The starting design was an 83-residue minibinder that laid its second and third helices across the β-strands of its target, a nucleoplasmin-like domain-containing protein from Pentapetalae.

Target sequence: MEFWAAEVKGGEPFKVEPGEGMVLHLSQASIGEVKKEKGNETICLFVNVDGQRLVLGTLFSEKLPQQQFDLVFDRNFELSHNWKSGSVYFYGYRANNPFDEYPLHLLFGLS

Starting binder: STMNMSVEELIALIDELVEEARELANGYEPKGDPKPKKLAKIAIKHLKQEKDYGKDSDMSDEEKRKRLRSIIKQLRVLIAILQ

A model of the two together, with the target as the first chain:
């Protein structure tokens, strides 16, 4: 297992490549620095995978500054968010694909 | 098992795991690359901040404990990765 993290700026899609024979576990998103004068902001998190844009969740800079995931990706994807004034940090880890020799549909994310 | 731990007990455990994770992160340079170390230290800082946000929220006690247990799970995974 190898630690993985990304800092994603608002409006700038971030490409993620788990790598040959690897999967990426996405475990958390957390906000970066917030200016004290902005109040509570709503931040929408997105993933783009297989040509589809999906909503991962919503953060609130004062009340819910992080969200936890239990997602597994066996292919490339993009992360993005709509928080123009800051960064969202995504955390997880990379691991060997346990079914690398068998490209199986049995590798569904468990939540 | 953390299922029966109070908010106060969960916070104390998180503080212990944060210190353990920090020590391991200081020596973490896979293949001589210092970038994973820097990102791991930021992750630990954010997990500690998440704990502190839960202290002052208007969440129920059950919701607070659920979030604190998830922080503990993530710290334990991080510690296992950093070894």
């Amino acid at each position: 297992m190898e630690f993985w993290a990304a800092e994603v700026k608002g409006g700038e899609p971030f490409k993620v490549e788990p790598g040959e024979g690897m999967v990426l576990h996405l475990s958390q998103a957390s906000i970066g620095e917030v200016k004290k004068e902005k109040g509570n902001e709503t931040i929408c998190l997105f993933v783009n995978v297989d040509g589809q844009r999906l909503v991962l969740g919503t953060l609130f800079s004062e009340k819910l500054p992080q969200q936890q995931f239990d997602l597994v990706f066996d292919r490339n994807f993009e992360l993005s968010h709509n928080w123009k004034s800051g960064s969202v940090y995504f955390y997880g880890y990379r691991a060997n694909n346990p079914f690398d020799e068998y490209p199986l549909h049995l590798l569904f994310g468990l939540s | 098992s953390t299922m029966n731990m109070s908010v106060e007990e969960l916070i104390a455990l998180i503080d212990e795991l944060v210190e353990e994770a920090r020590e391991l992160a200081n020596g973490y340079e896979p293949k001589g690359d210092p970038k994973p170390k820097k990102l791991a230290k930021i992750a630990i800082k954010h997990l500690k901040q998440e704990k502190d946000y839960g202290k002052d929220s208007d969440m129920s006690d059950e919701e607070k404990r659920k979030r604190l247990r998830s922080i503990i799970k993530q710290l334990r995974v991080l510690i296992a990765i950093l070894q």

From helix 2, Leu39, Ala40, Ile42, Ala43 and His46 covered a largely aromatic patch around the target's Phe3, Tyr89 and Tyr91, while Glu50 reached a cluster of target glutamines. Helix 3 set Val77, Leu78 and Ile81 against the target's first residues and Tyr93. Every structure and effect on binding described here came from a predictive model and its assessment of the interface, with nothing measured.

The first design changed histidine 46 to tryptophan. The histidine lay against the target's Ser30, Tyr89 and Tyr91, hydrogen bonding to Tyr91. Predicted affinity was far lower than at the start, and the model could not place the binder reliably. The indole probably could not reproduce the smaller ring's fit and polar contact.

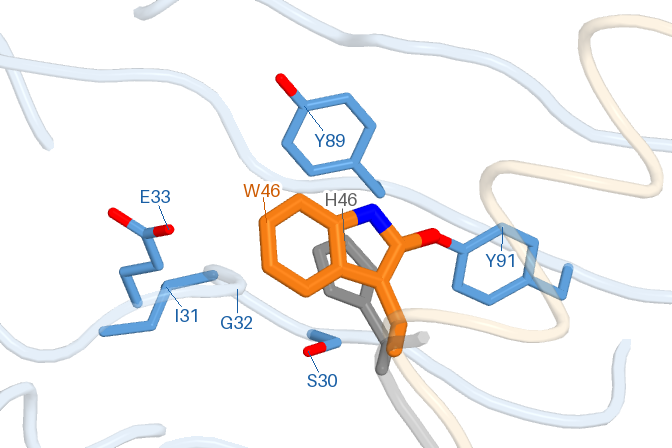
Histidine 46 to tryptophan, with the old side chain gray, the new one orange, and target residues including Ser30, Tyr89 and Tyr91 blue. In every panel, a dashed line is a polar contact in that particular model; the discussion ignores those that don't recur across predictions.

Leucine 39 to phenylalanine altered a helix 2 residue resting on the target's Ala5. By the model, this design was less likely to bind than the start. No dependable binding arrangement emerged, so the contacts offered no explanation.

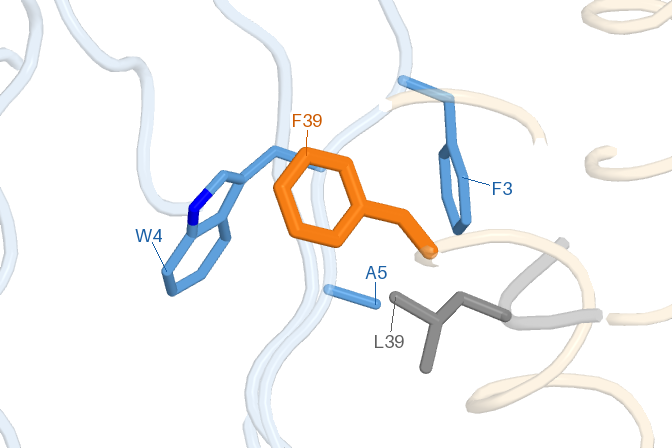
Leucine 39 to phenylalanine, beside the target's Phe3, Trp4 and Ala5.

On helix 3, alanine 80 to tryptophan enlarged a residue with no consistent target contact. Predicted affinity was about the same. The indole reached the target's Met1 and Tyr93, but covering this edge apparently added little.

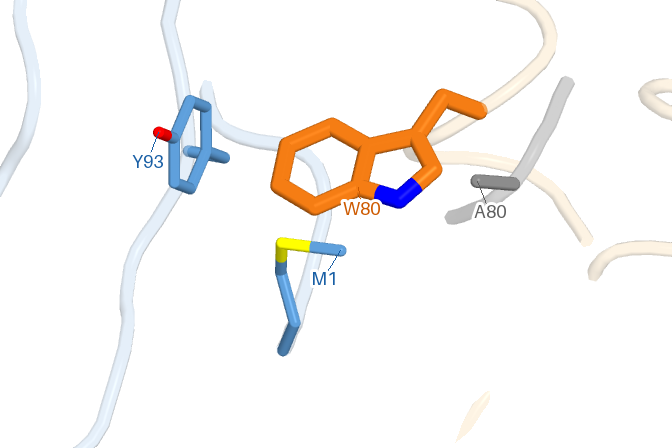
Alanine 80 to tryptophan, with the target's Met1 and Tyr93.

Glutamate 50 to lysine reversed the charge of a residue that hydrogen bonded to the target's Gln28 and Gln68 and leaned on Gln66. The design was inferior to the start by the score, and its placement became uncertain. A carboxylate accepts hydrogen bonds from glutamine amides, whereas lysine's ammonium group only donates, which plausibly disrupted the network.

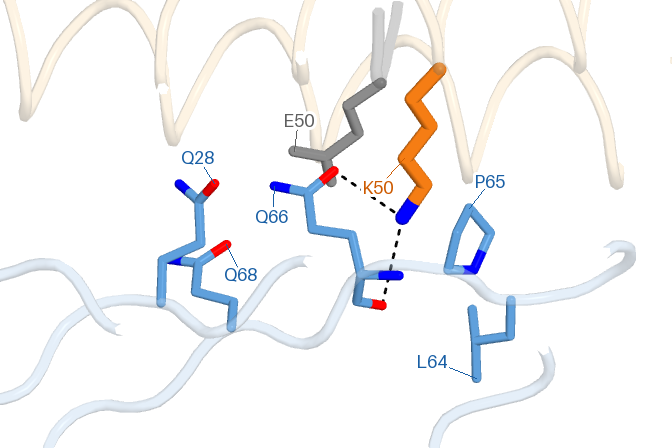
Glutamate 50 to lysine, near the target's Gln28, Gln66 and Gln68.

Next came alanine 43 to leucine, where a methyl group met the target's Phe3 and Tyr91. The model found binding about as likely as before. Leucine touched the same rings, while the binder's Gln74 gained a hydrogen bond to target Gln28 and its Glu50 lost one to target Gln68. Extra hydrophobic bulk seemed to bring no net benefit.

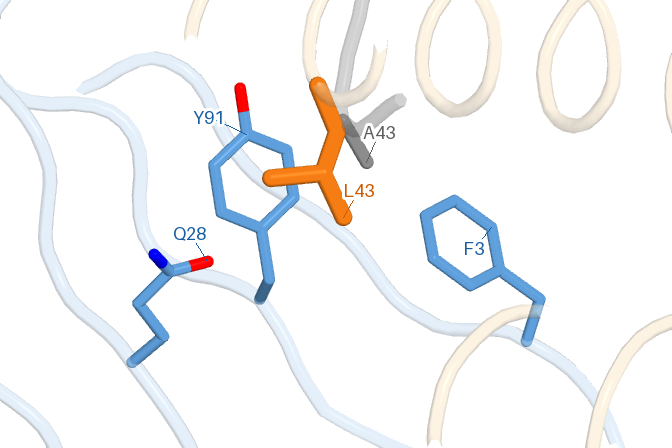
Alanine 43 to leucine, among the target's Phe3, Gln28 and Tyr91.

Tyrosine 28 to tryptophan changed a binder loop residue that only grazed the target's Glu2 and Phe3. Predicted affinity held steady. Tryptophan merely brushed Phe3, probably sitting too far out to bury much surface.

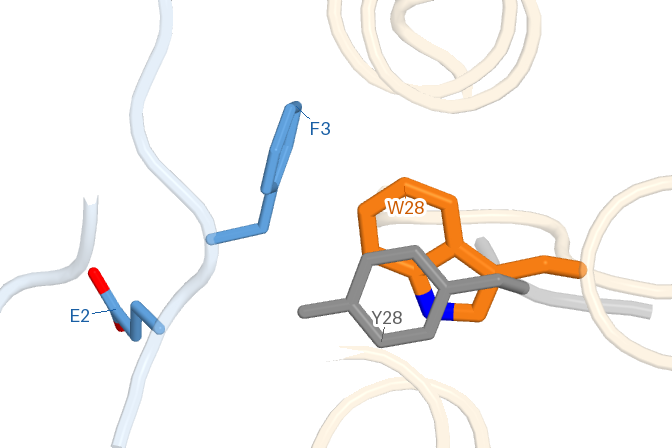
Tyrosine 28 to tryptophan, by the target's Glu2 and Phe3.

Alanine 43 to serine added a hydroxyl to the small side chain facing the target's Phe3 and Tyr91. By the score, the design was level with the start. Serine kept both contacts, suggesting that the site tolerated a small polar group.

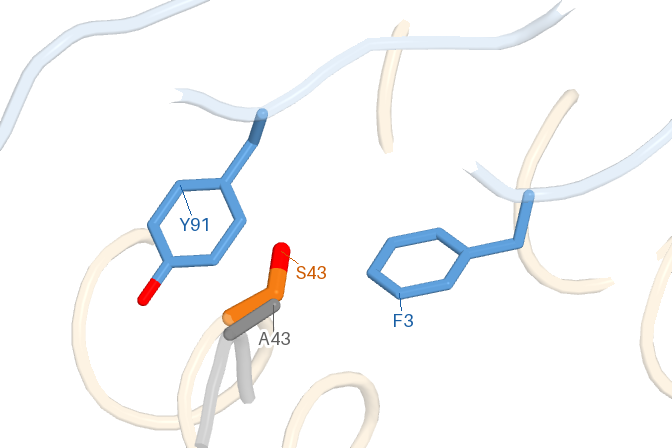
Alanine 43 to serine, with the target's Phe3 and Tyr91.

Histidine 46 to leucine put an aliphatic group where the imidazole met the target's Ser30, Tyr89 and Tyr91. Predicted affinity was lower, and the model gave no trustworthy complex. Leucine's side chain cannot hydrogen bond to Tyr91, a likely part of the cost.

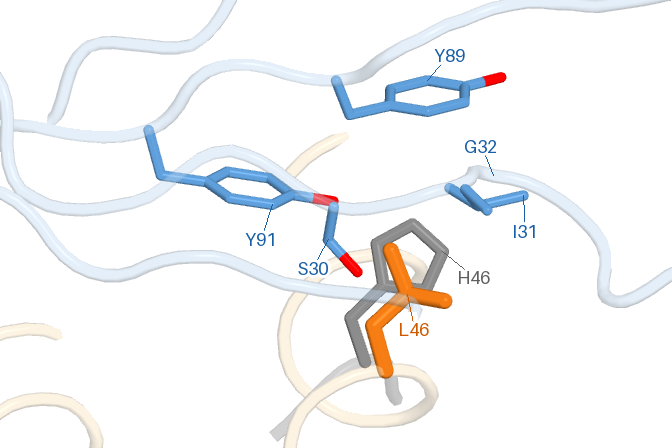
Histidine 46 to leucine, near the target's Ser30, Tyr89 and Tyr91.

Farther along helix 2, tyrosine 53 to tryptophan replaced a ring lying on the target's Pro65. This design was about as likely to bind as the start, by the model. The indole settled on target Lys63 instead, seemingly trading one peripheral contact for another.

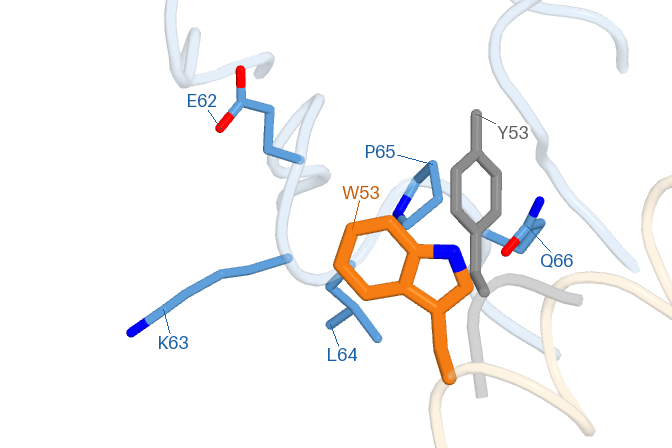
Tyrosine 53 to tryptophan, alongside the target's Glu62 through Gln66.

Tyrosine 28 to methionine removed the loop ring that skimmed the target's Glu2 and Phe3. Predicted affinity hardly moved. Methionine made no persistent contact, although the binder's Leu39 picked up target Tyr89. The ring appeared dispensable.

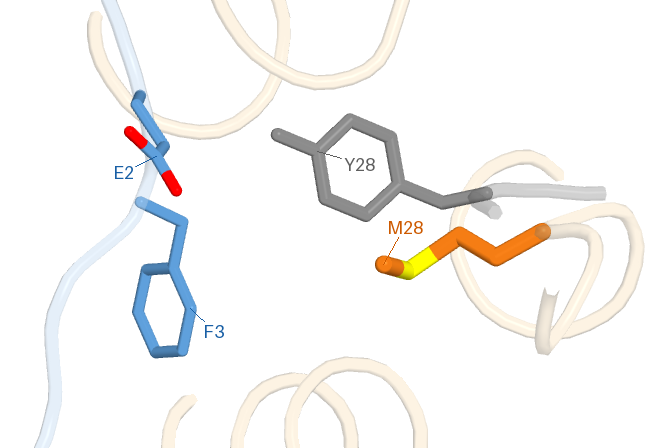
Tyrosine 28 to methionine, with the target's Glu2 and Phe3.

Arginine 67 to glutamate reversed a helix 3 charge in glancing contact with the target's Leu64, Gln66 and Gln68. The result was comparable to the start by the score. Glutamate formed a hydrogen bond to Gln66, perhaps worth little more than the bonds to water it replaced.

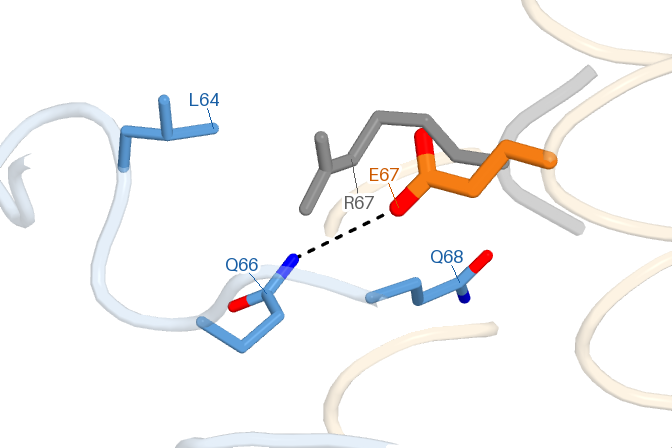
Arginine 67 to glutamate, near the target's Leu64, Gln66 and Gln68.

With the start still the running best, alanine 43 to histidine placed an imidazole where the methyl group touched the target's Phe3 and Tyr91. Predicted affinity was far higher, and this became the running best. Histidine retained both aromatic contacts and also lay against target Gln28, hydrogen bonding to it. That glutamine gained a contact with the binder's Leu47 and a hydrogen bond with His46 involving backbone, while binder Leu39 reached target Tyr89. Since neither leucine nor serine had helped, the likely advantage was a ring combining reach and polarity, able to bridge the aromatic patch and the glutamine.

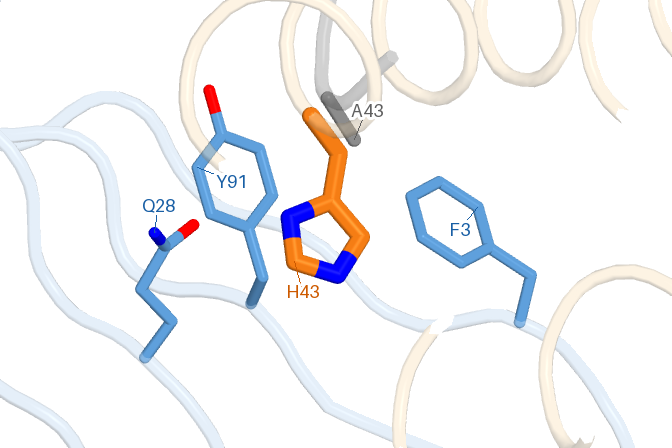
Alanine 43 to histidine, among the target's Phe3, Gln28 and Tyr91.

With His43 carried forward, tyrosine 53 to methionine made a flexible chain of the ring on the target's Pro65. The model judged it about as likely to bind as the running best. Methionine touched both target Lys63 and Pro65, while a backbone hydrogen bond between binder Glu50 and target Gln66 disappeared. Position 53 again looked permissive.

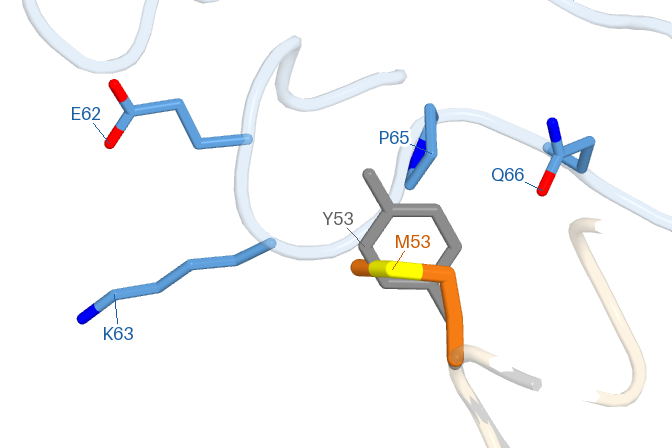
Tyrosine 53 to methionine, beside the target's Lys63, Pro65 and Gln66.

Leucine 39 to phenylalanine was then tried alongside His43, with the leucine now touching the target's Phe3, Ala5 and Tyr89. Predicted affinity was essentially unchanged, and the edit was not kept. Phenylalanine preserved those contacts and added target Glu7, while binder Ile42 met target Tyr89. The same edit had hurt the starting design, so His43 may have anchored the helix enough to accommodate it.

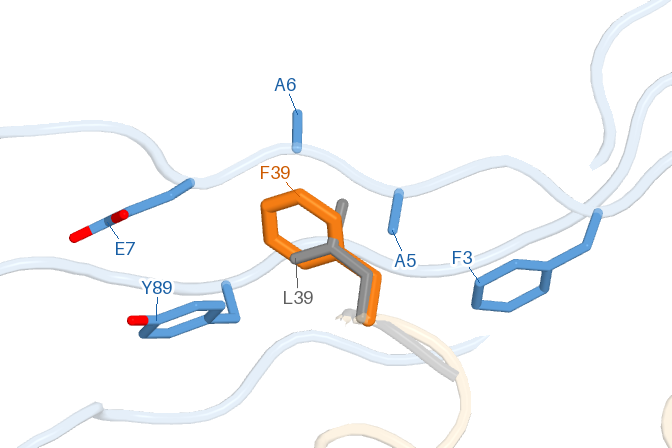
Leucine 39 to phenylalanine, with the target's Phe3, Ala5, Glu7 and Tyr89.

Histidine 46 to valine shortened a residue that now contacted the target's Ser30, Tyr89 and Tyr91, with hydrogen bonds to Ser30 and Tyr91 and a backbone one to Gln28. By the score, the design was far inferior to the running best. Valine touched only target Ser30 and Gln66. The binder's His43 lost its packing with target Phe3 and Gln28, and its Leu47 also left Gln28, although binder Gln74 gained a hydrogen bond to target Gln68. Together with the tryptophan and leucine results, this suggested that the shape and hydrogen bonds of His46 helped seat the whole helix.

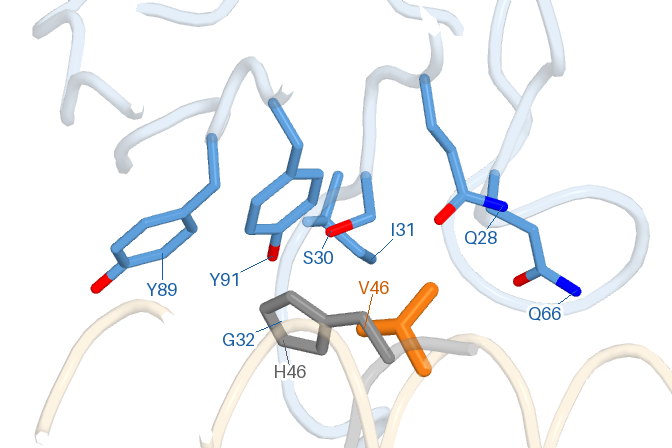
Histidine 46 to valine, near the target's Gln28, Ser30, Gln66, Tyr89 and Tyr91.

Isoleucine 42 to leucine reshaped a helix 2 side chain that, in the running best, scarcely reached the target's Tyr89 and Tyr91. This design was more likely to bind, by the model, and the edit was kept. Leucine rested against both rings, probably because moving the branch away from the backbone fitted their surface better.

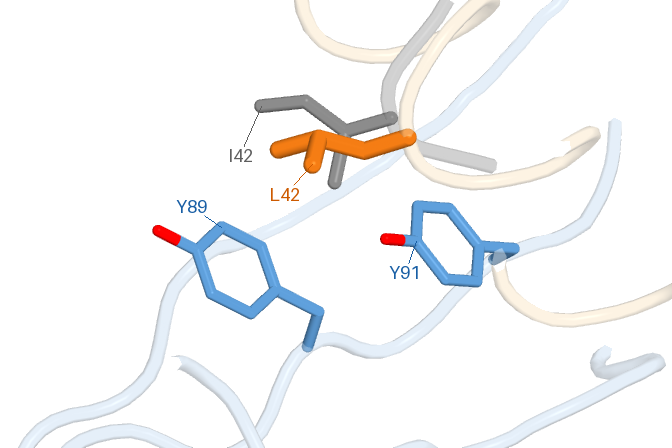
Isoleucine 42 to leucine, with the target's Tyr89 and Tyr91.

The best design overall combined alanine 43 to histidine with isoleucine 42 to leucine. Its predicted affinity was far higher than that of the start, and its interface was modelled with confidence.

Final binder: STMNMSVEELIALIDELVEEARELANGYEPKGDPKPKKLAKLHIKHLKQEKDYGKDSDMSDEEKRKRLRSIIKQLRVLIAILQ

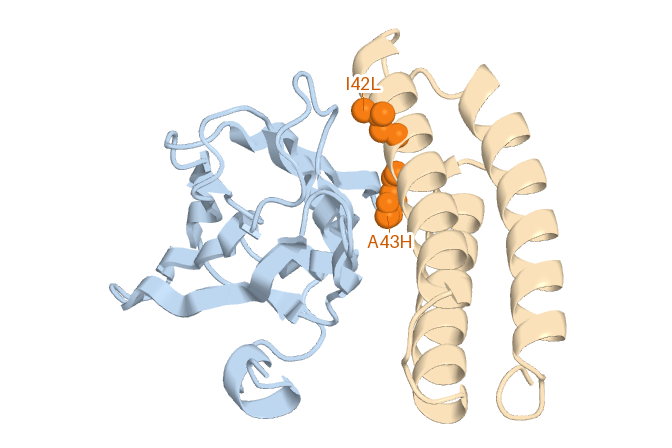
The whole final complex, with the target pale blue, the binder pale orange, and the edited side chains Leu42 and His43 as orange spheres.

Against this target, the predictions favored a helix that covered Phe3, Tyr89 and Tyr91 while satisfying the polar groups beside them. On the binder, that meant histidine at 43 to link the aromatic patch to target Gln28, histidine at 46 to hydrogen bond with target Ser30 and Tyr91, and glutamate at 50 for the target's glutamines. Leucine suited positions 39 and 42, and the binder's Ala40, Val77, Leu78 and Ile81 supplied further hydrophobic contact, though they were never varied. The edits to avoid were bulky or aliphatic replacements of His46, lysine at 50 and, without His43, phenylalanine at 39. Those tried at binder positions 28, 53, 67 and 80 made little predicted difference, even when they added contacts.